The starting design was a 78-residue minibinder that laid two helices against its target, a phosphopantetheine attachment site from Pseudonocardiaceae. Each effect reported here rests on a computed assessment of a predicted interface, and neither structures nor outcomes were measured.

Target sequence: MPLQELEVSRIWADVIGIPEADADTNFFDLGGNSMLLLELINQLNEKLGIDTDVLMLLEHPTVAKLTSHVNSLDA

Starting design: SEEEELAARIEQMIEMMRHAQRVVERRLRANAREEREGGGDDEEDRRRRRRKTRAFVDFYRQLQRDIKELEEELRRLR

This is the structural model for those sequences.
Amino acid sequence: MPLQELEVSRIWADVIGIPEADADTNFFDLGGNSMLLLELINQLNEKLGIDTDVLMLLEHPTVAKLTSHVNSLDA
Amino acid sequence: SEEEELAARIEQMIEMMRHAQRVVERRLRANAREEREGGGDDEEDRRRRRRKTRAFVDFYRQLQRDIKELEEELRRLR
Repeated sequence: MPLQELEVSRIWADVIGIPEADADTNFFDLGGNSMLLLELINQLNEKLGIDTDVLMLLEHPTVAKLTSHVNSLDA
Repeated sequence: SEEEELAARIEQMIEMMRHAQRVVERRLRANAREEREGGGDDEEDRRRRRRKTRAFVDFYRQLQRDIKELEEELRRLR
């Protein structure tokens, strides 16, 4: 089952404390910071059952990029 | 006590942050080695790599500041 952008976006928004996380805006431009990035990783892995890490998030720092990357690994 | 429990949580957070720093630092060093060994590429690829490097360095530096603040808080509890 591919990961859906909406699922990722909800967690992203919750961690930052905003009502909506635009899928194409960088985590740090939405108001994120390094401590929140570590929390985001924990929440994504716990709630979605996926295996993200800090390098993956820094290389794919938007909802759209991260979702696409994770889905590409399921091949 | 509550103070001891809070201090333990802060220490755990610092360790998690230091671990994240080590991961990023190791990747930065590997990237630098690859660039010395890698061949030519176009300007867009170089710009993309510089952006990634800047993101890694900024993350490391932000965590360093956060760790310093947490260490100060830990000293106040002790």

The binder covered a largely hydrophobic, helical surface. From its first helix, M16 touched the target's L38, M17 touched M35, and V23, V24 and R27 shared V54 and L55. From its second, F59 lay among the target's S34, L37, L38, V54 and L58, while F56 rested on L55, L58 and E59. Farther along, the binder's Q62 and L63 met the target's S34, and D66 met M35. Each trial was built on the best design so far, the incumbent, and compared with it.

The first trial made the replacements M13T and M16S, where M13 had grazed the target's M35 and M16 had packed against L38. Predicted affinity stayed about the same, and the starting design remained the incumbent. Neither smaller, polar residue kept a steady contact, although the backbone of F59 gained a hydrogen bond to the target's S34. The two methionines probably contributed little.

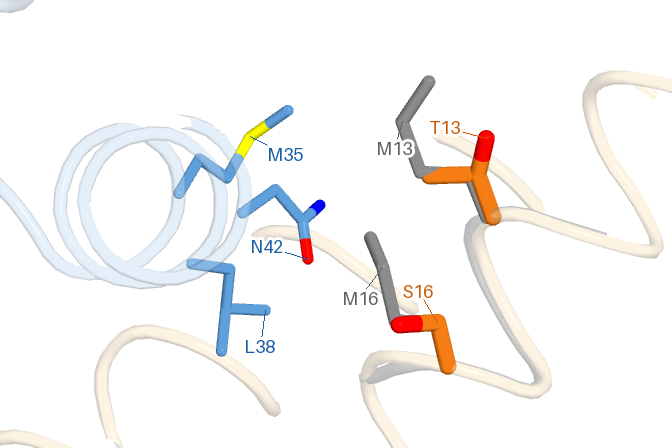
M13T and M16S near the target's M35, L38 and N42, with old side chains in gray, new ones in orange and target residues in blue. Here and below, any dashes link polar atoms that lie close in one sampled model; a bond that most other predictions lack is treated as absent in the text.

The second trial combined F59V and L63E, changing the ring that touched five target residues and a leucine lying on the target's S34. As a result, much of the predicted affinity was lost, and the pair was dropped. The variant had no reliable placement on the target. Valine probably could not fill the ring's space, and glutamate may have put a charge in a sheltered spot.

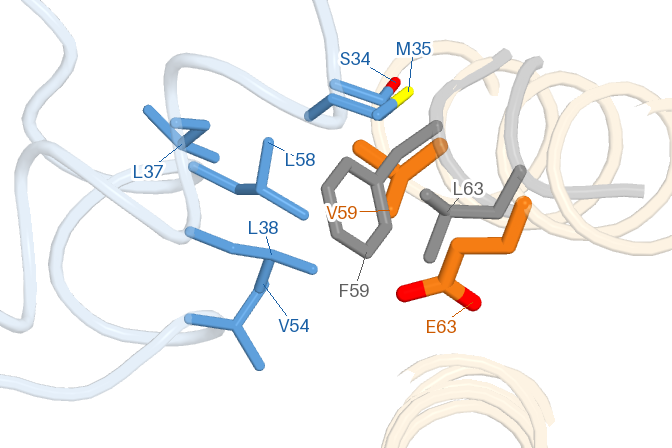
F59V and L63E laid onto the earlier design's pose, with the target's S34, M35, L37, L38, V54 and L58.

The third trial paired F56M, at the ring resting on the target's L55, L58 and E59, with L63E, again beside S34. The effect on modelled binding was strongly detrimental, and no credible complex emerged. Methionine is hydrophobic but lacks a ring's broad face. However, L63E had now appeared in two heavy losses and could have explained both.

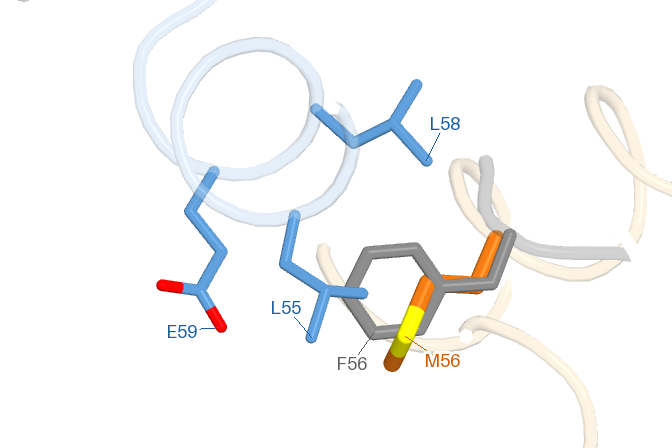
F56M beside the target's L55, L58 and E59.

The fourth trial introduced R27I, F56Q and D66N. R27 had touched the target's L55, F56 the patch around L55 and L58, and D66 the side of M35. With these in the binder, binding was expected to weaken greatly, and the pose became uncertain. A polar glutamine would be a poor cover for two leucines, though the shortened side chain at 27 or the lost charge at 66 might also have mattered.

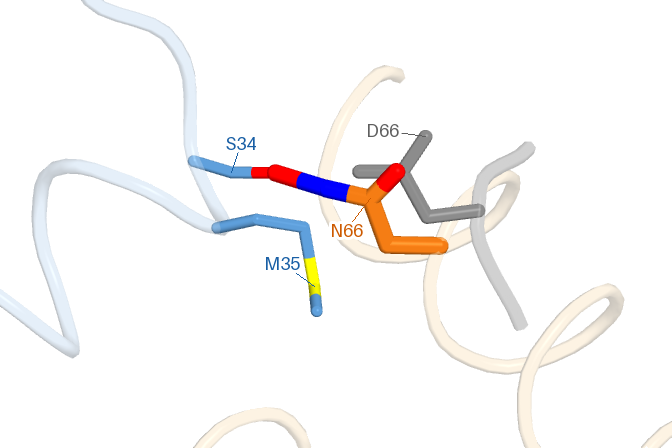
D66N beside the target's S34 and M35.

The fifth trial made F56R, over the target's L55, L58 and E59, and Q62F, next to its S34. Predicted affinity fell sharply, leaving no dependable pose and the starting design still in place. Arginine could in principle pair with the target's E59, but it probably suited the leucines badly. A rigid ring at 62 may also have crowded the interface.

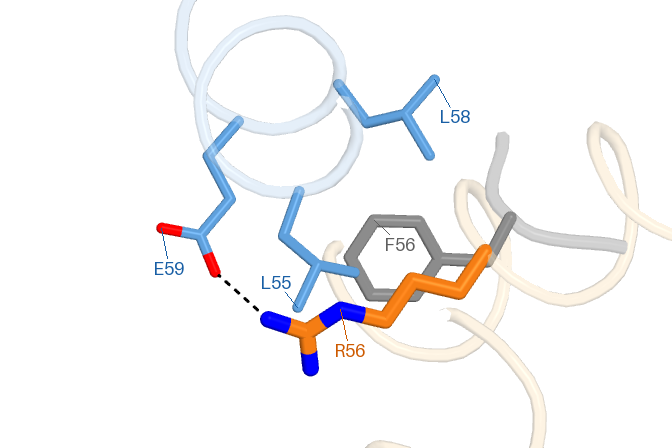
F56R beside the target's L55, L58 and E59.

The sixth trial brought together M16A, at the contact with the target's L38, and Q62M, at a contact with S34. Predicted affinity was gained, and this variant became the incumbent. A16 only brushed L38, but M62 spread across the target's F28, N33 and S34. The binder's M17 picked up L38, F59 exchanged L38 for F28, and D66 formed a hydrogen bond to S34, while V23 and V24 lost their packing on V54. A flexible, nonpolar methionine reaching F28 was a plausible source of the gain, although neither replacement was tested alone.

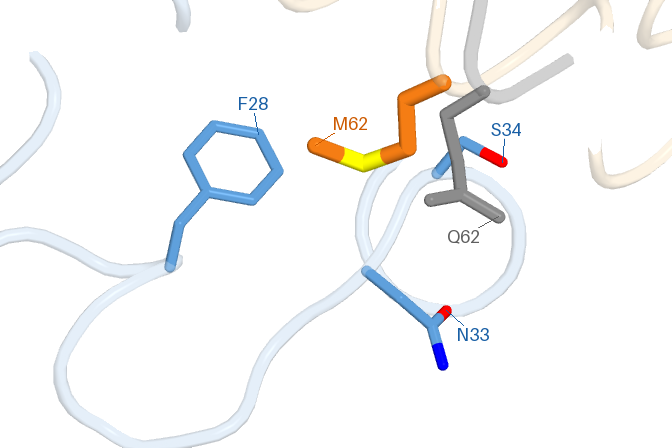
Q62M with the target's F28, N33 and S34.

The seventh trial made K52L and F56Y. In the incumbent, K52 packed against the target's E59 and formed a salt bridge with it, while F56 lay on L55, L58 and E59. The effect on computed binding was favorable, and both replacements were carried forward. L52 still leaned on E59, without the salt bridge. Y56 kept both leucine contacts and added a hydrogen bond to E59. Tyrosine seemed suited to this boundary, offering a ring to the leucines and a hydroxyl to the acid, but L52 may have shared the credit.

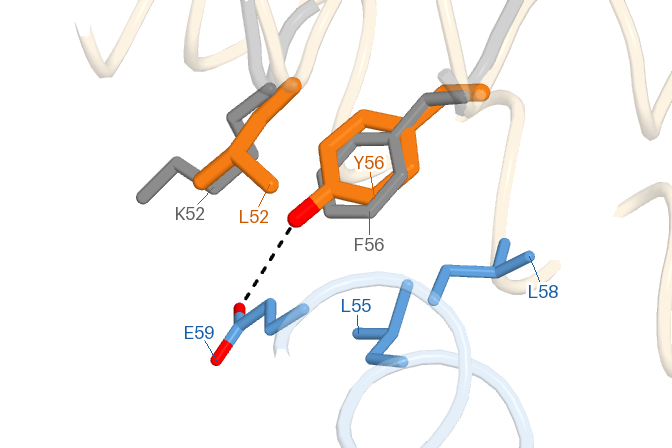
F56Y and K52L with the target's L55, L58 and E59.

The eighth trial introduced E69A and R76A, at second-helix positions with no steady target contact. Binding was expected to stay about the same, so the incumbent stood. The alanines made no lasting contacts either, consistent with both sites lying outside the interface.

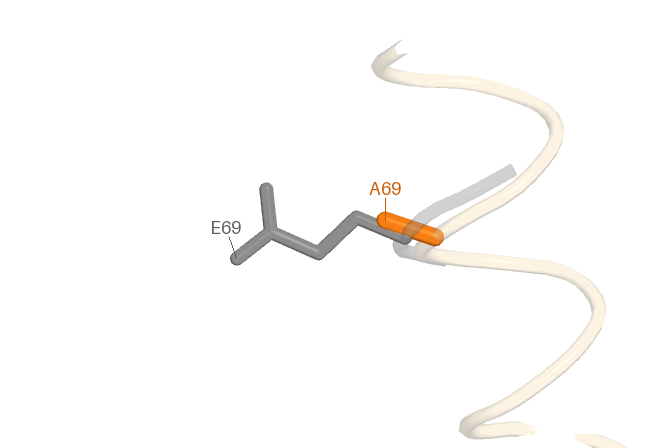
E69A, with no target residue close enough to be drawn.

The ninth trial made I10V and R18Q in the first helix, where neither original residue steadily touched the target. Predicted affinity hardly moved, and the pair was not kept. The new residues also stayed clear of the target, and the helix apparently tolerated both.

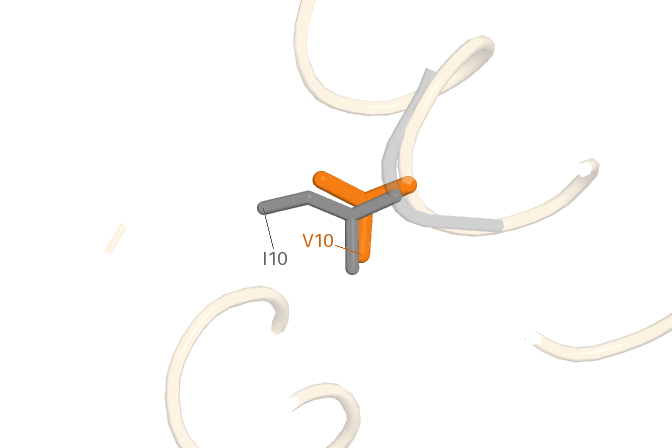
I10V, with no target residue near enough to be shown.

The tenth trial combined R48M, Y56G and D66N. R48 had grazed the target's E59, Y56 had covered L55 and L58 while bonding to E59, and D66 had bonded to S34 and packed on M35. A great deal of predicted affinity was lost, along with any trustworthy pose. Glycine removes the entire side chain and tends to destabilize helices, making it a likely cause, though D66N had also featured in an earlier loss.

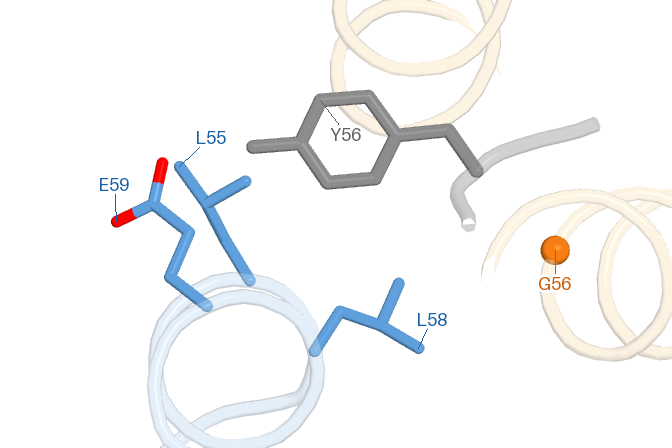
Y56G beside the target's L55, L58 and E59.

The eleventh trial made R27S, L52D and F59L, at residues touching, respectively, the target's L55, its E59, and the group F28, S34, L37, V54 and L58. The effect on modelled binding was severely detrimental, and the binder could not be placed with confidence. Each change had a plausible cost: serine was too short to cover L55, aspartate faced another acid, and leucine offered less surface than phenylalanine.

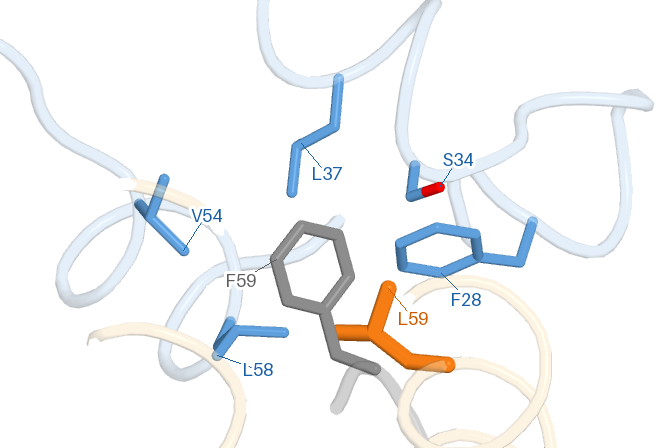
F59L among the target's F28, S34, L37, V54 and L58.

The twelfth trial introduced R27E, L52E and D66E, where the old residues met the target's L55, its E59, and its S34 and M35, in that order. Binding was expected to weaken greatly, and no convincing pose remained. Two new negative charges near the target's E59 could have been repelled by it, but this trial could not separate their effect from that of D66E.

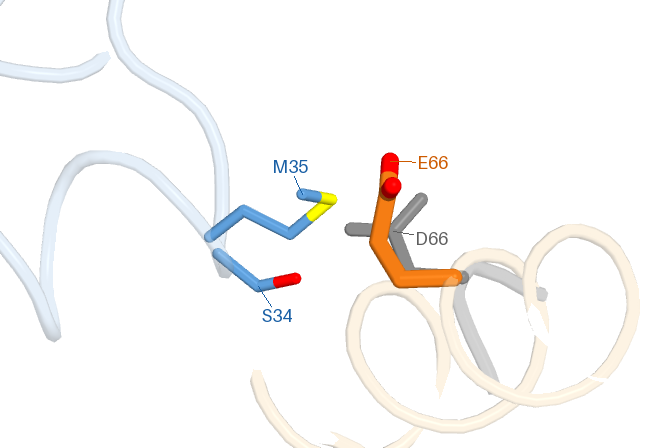
D66E laid onto the earlier design's pose, near the target's S34 and M35.

The thirteenth trial combined D41E, L63A and D66E. D41 sat in a loop without steady target contact, L63 packed on the target's S34, and D66 bonded to S34 and touched M35. Predicted affinity went up, and all three passed into the new incumbent. E41 remained out of contact, whereas E66 packed on N33 and S34 and hydrogen-bonded to the target's backbone at S34 and M35. The binder's backbone at A63 and F59 also bonded to S34, although F59 lost its contact with F28.

The smaller alanine may have let the helix approach S34, while the longer glutamate reached backbone groups at the start of a target helix, often a good site for a negative charge. This result also shifted suspicion for the preceding loss toward R27E and L52E, unless E66 depended on having A63 nearby.

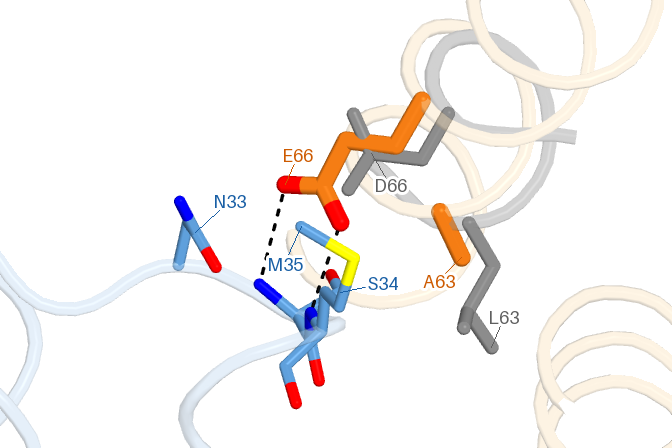
D66E and L63A with the target's N33, S34 and M35.

The fourteenth trial made M13D, at a contact with the target's M35, and E34K, at a binder position with no steady contact. Predicted affinity was neither gained nor lost to any clear degree, and the incumbent stayed. D13 still touched M35, K34 made no lasting contact, and the binder's R27 gained a salt bridge to the target's E59. Having tolerated both threonine and aspartate, position 13 looked peripheral.

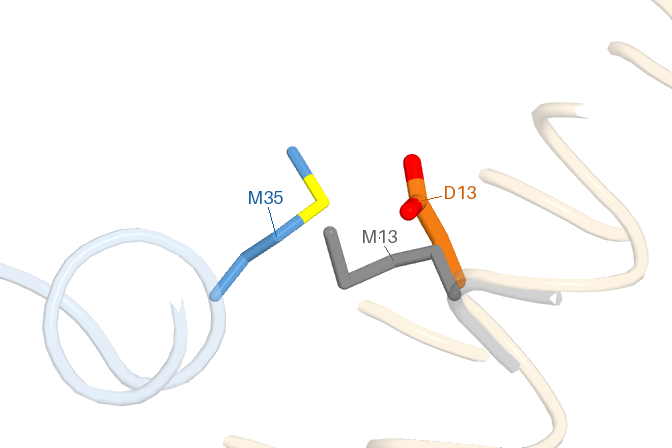
M13D beside the target's M35.

The fifteenth trial introduced V23Y, Y56F and F59V. V23 lay on the target's V54 and L55, Y56 on L55 and L58, and F59 on S34, L37, V54 and L58. The effect on computed binding was strongly detrimental, with no reliable pose. Shrinking the central ring to valine was again a suspect, and tyrosine may have been too bulky at 23. Y56F merely restored the starting residue and seemed the least likely cause.

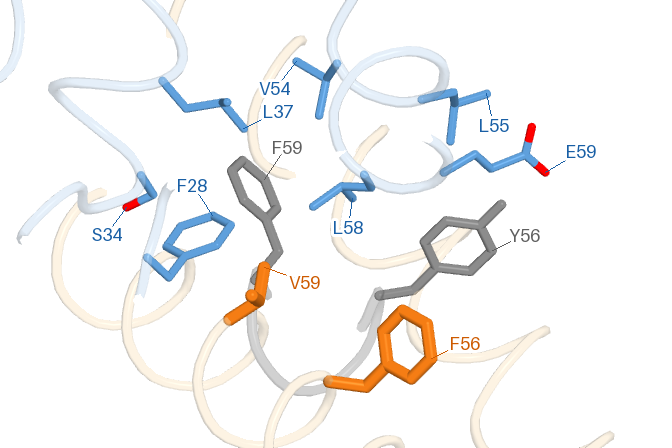
F59V and Y56F with the target's F28, S34, L37, V54, L55, L58 and E59.

The sixteenth trial made A16I, L52H and Y56F, where A16 brushed the target's L38, L52 touched E59, and Y56 covered L55 and L58. Binding was expected to stay about the same, and the variant was not adopted. I16 still only grazed L38, H52 packed on E59, and F56 touched both leucines and E59. R27 gained a salt bridge to the target's E59, while the binder's F59 lost its backbone bond to S34. The ring at 56 thus seemed to matter more than its hydroxyl, whose bond to E59 was already absent in this incumbent.

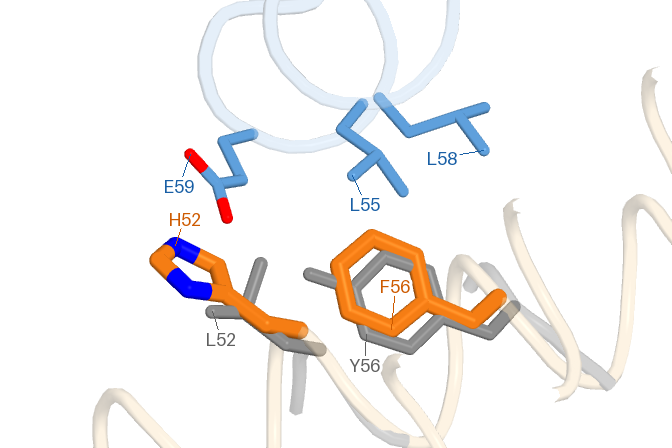
Y56F and L52H with the target's L55, L58 and E59.

The seventeenth trial combined L52F, Y56R and F59E, changing the leucine against the target's E59, the ring on L55 and L58, and the ring among S34, L37, V54 and L58. Predicted affinity dropped steeply, and no credible complex was found. Replacing both rings with charged side chains probably left the hydrophobic patch without a partner, obscuring any effect of L52F.

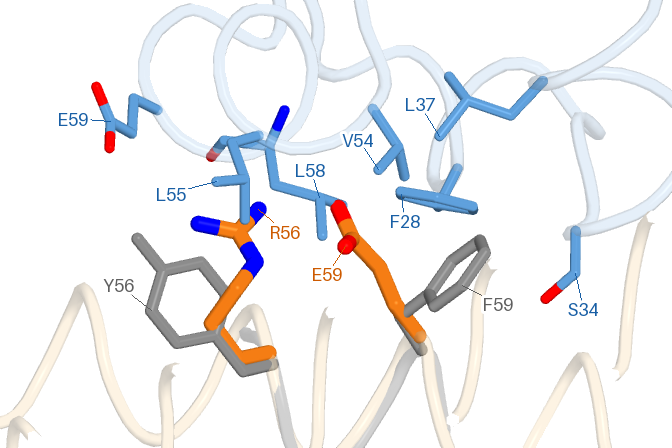
F59E and Y56R laid onto the earlier design's pose, with the target's F28, S34, L37, V54, L55, L58 and E59.

The eighteenth trial made V23I and E66K. V23 packed on the target's V54 and L55, while E66 touched N33 and S34 and bonded to the backbone of S34 and M35. Much of the predicted affinity was lost, the pose became uncertain, and the incumbent was retained. Lysine cannot accept hydrogen bonds from backbone amides as glutamate can, which was the likelier explanation, though crowding by isoleucine could not be excluded.

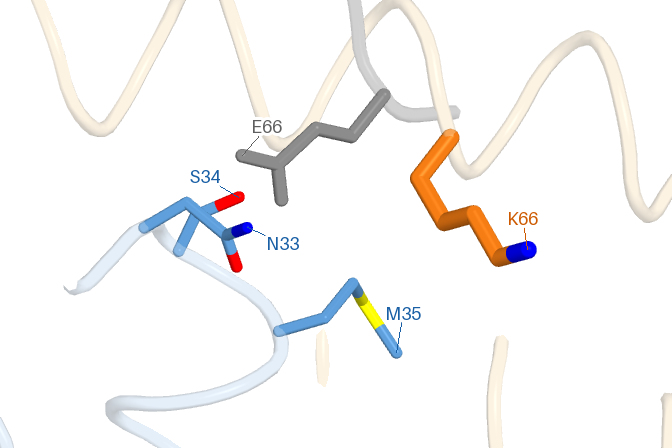
E66K beside the target's N33, S34 and M35.

The best design overall came from the thirteenth trial and carried M16A, D41E, K52L, F56Y, Q62M, L63A and D66E. Its predicted binding was far better than that of the starting design, and its interface was modelled with confidence.

Final design: SEEEELAARIEQMIEAMRHAQRVVERRLRANAREEREGGGEDEEDRRRRRRLTRAYVDFYRMAQREIKELEEELRRLR

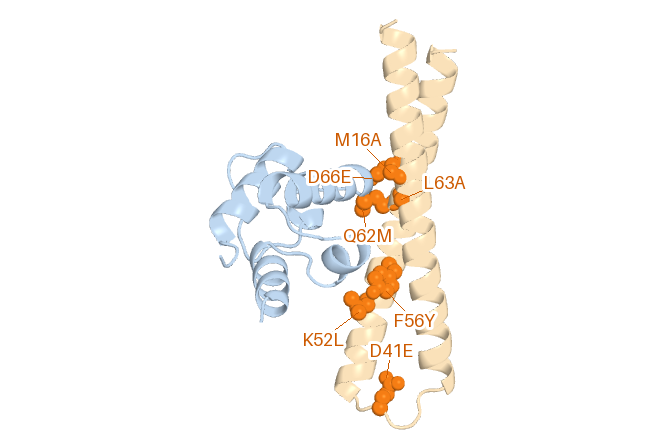
The whole final complex, with the target in pale blue, the binder in pale orange and the side chains that differ from the start as orange spheres.

For this target, the predictions favored two aromatic residues on the binder's second helix: phenylalanine at 59 against the target's L37, V54 and L58, and tyrosine or phenylalanine at 56 over L55 and L58. Around the target's S34, they favored a flexible methionine at binder position 62 reaching F28, a small alanine at 63, and glutamate at 66 bonding to the backbone of S34 and M35. Leucine or histidine at 52 was compatible with the target's E59. On the first helix, M17, V23, V24 and R27 completed the contact surface, while positions 13 and 16 were permissive.

The predictions disfavored variants that lost either ring, placed an acid at 27, 52 or 63, put asparagine or lysine at 66, enlarged V23 or shortened R27. Because replacements always came in groups, these preferences remained inferences, with the two rings the most consistently supported.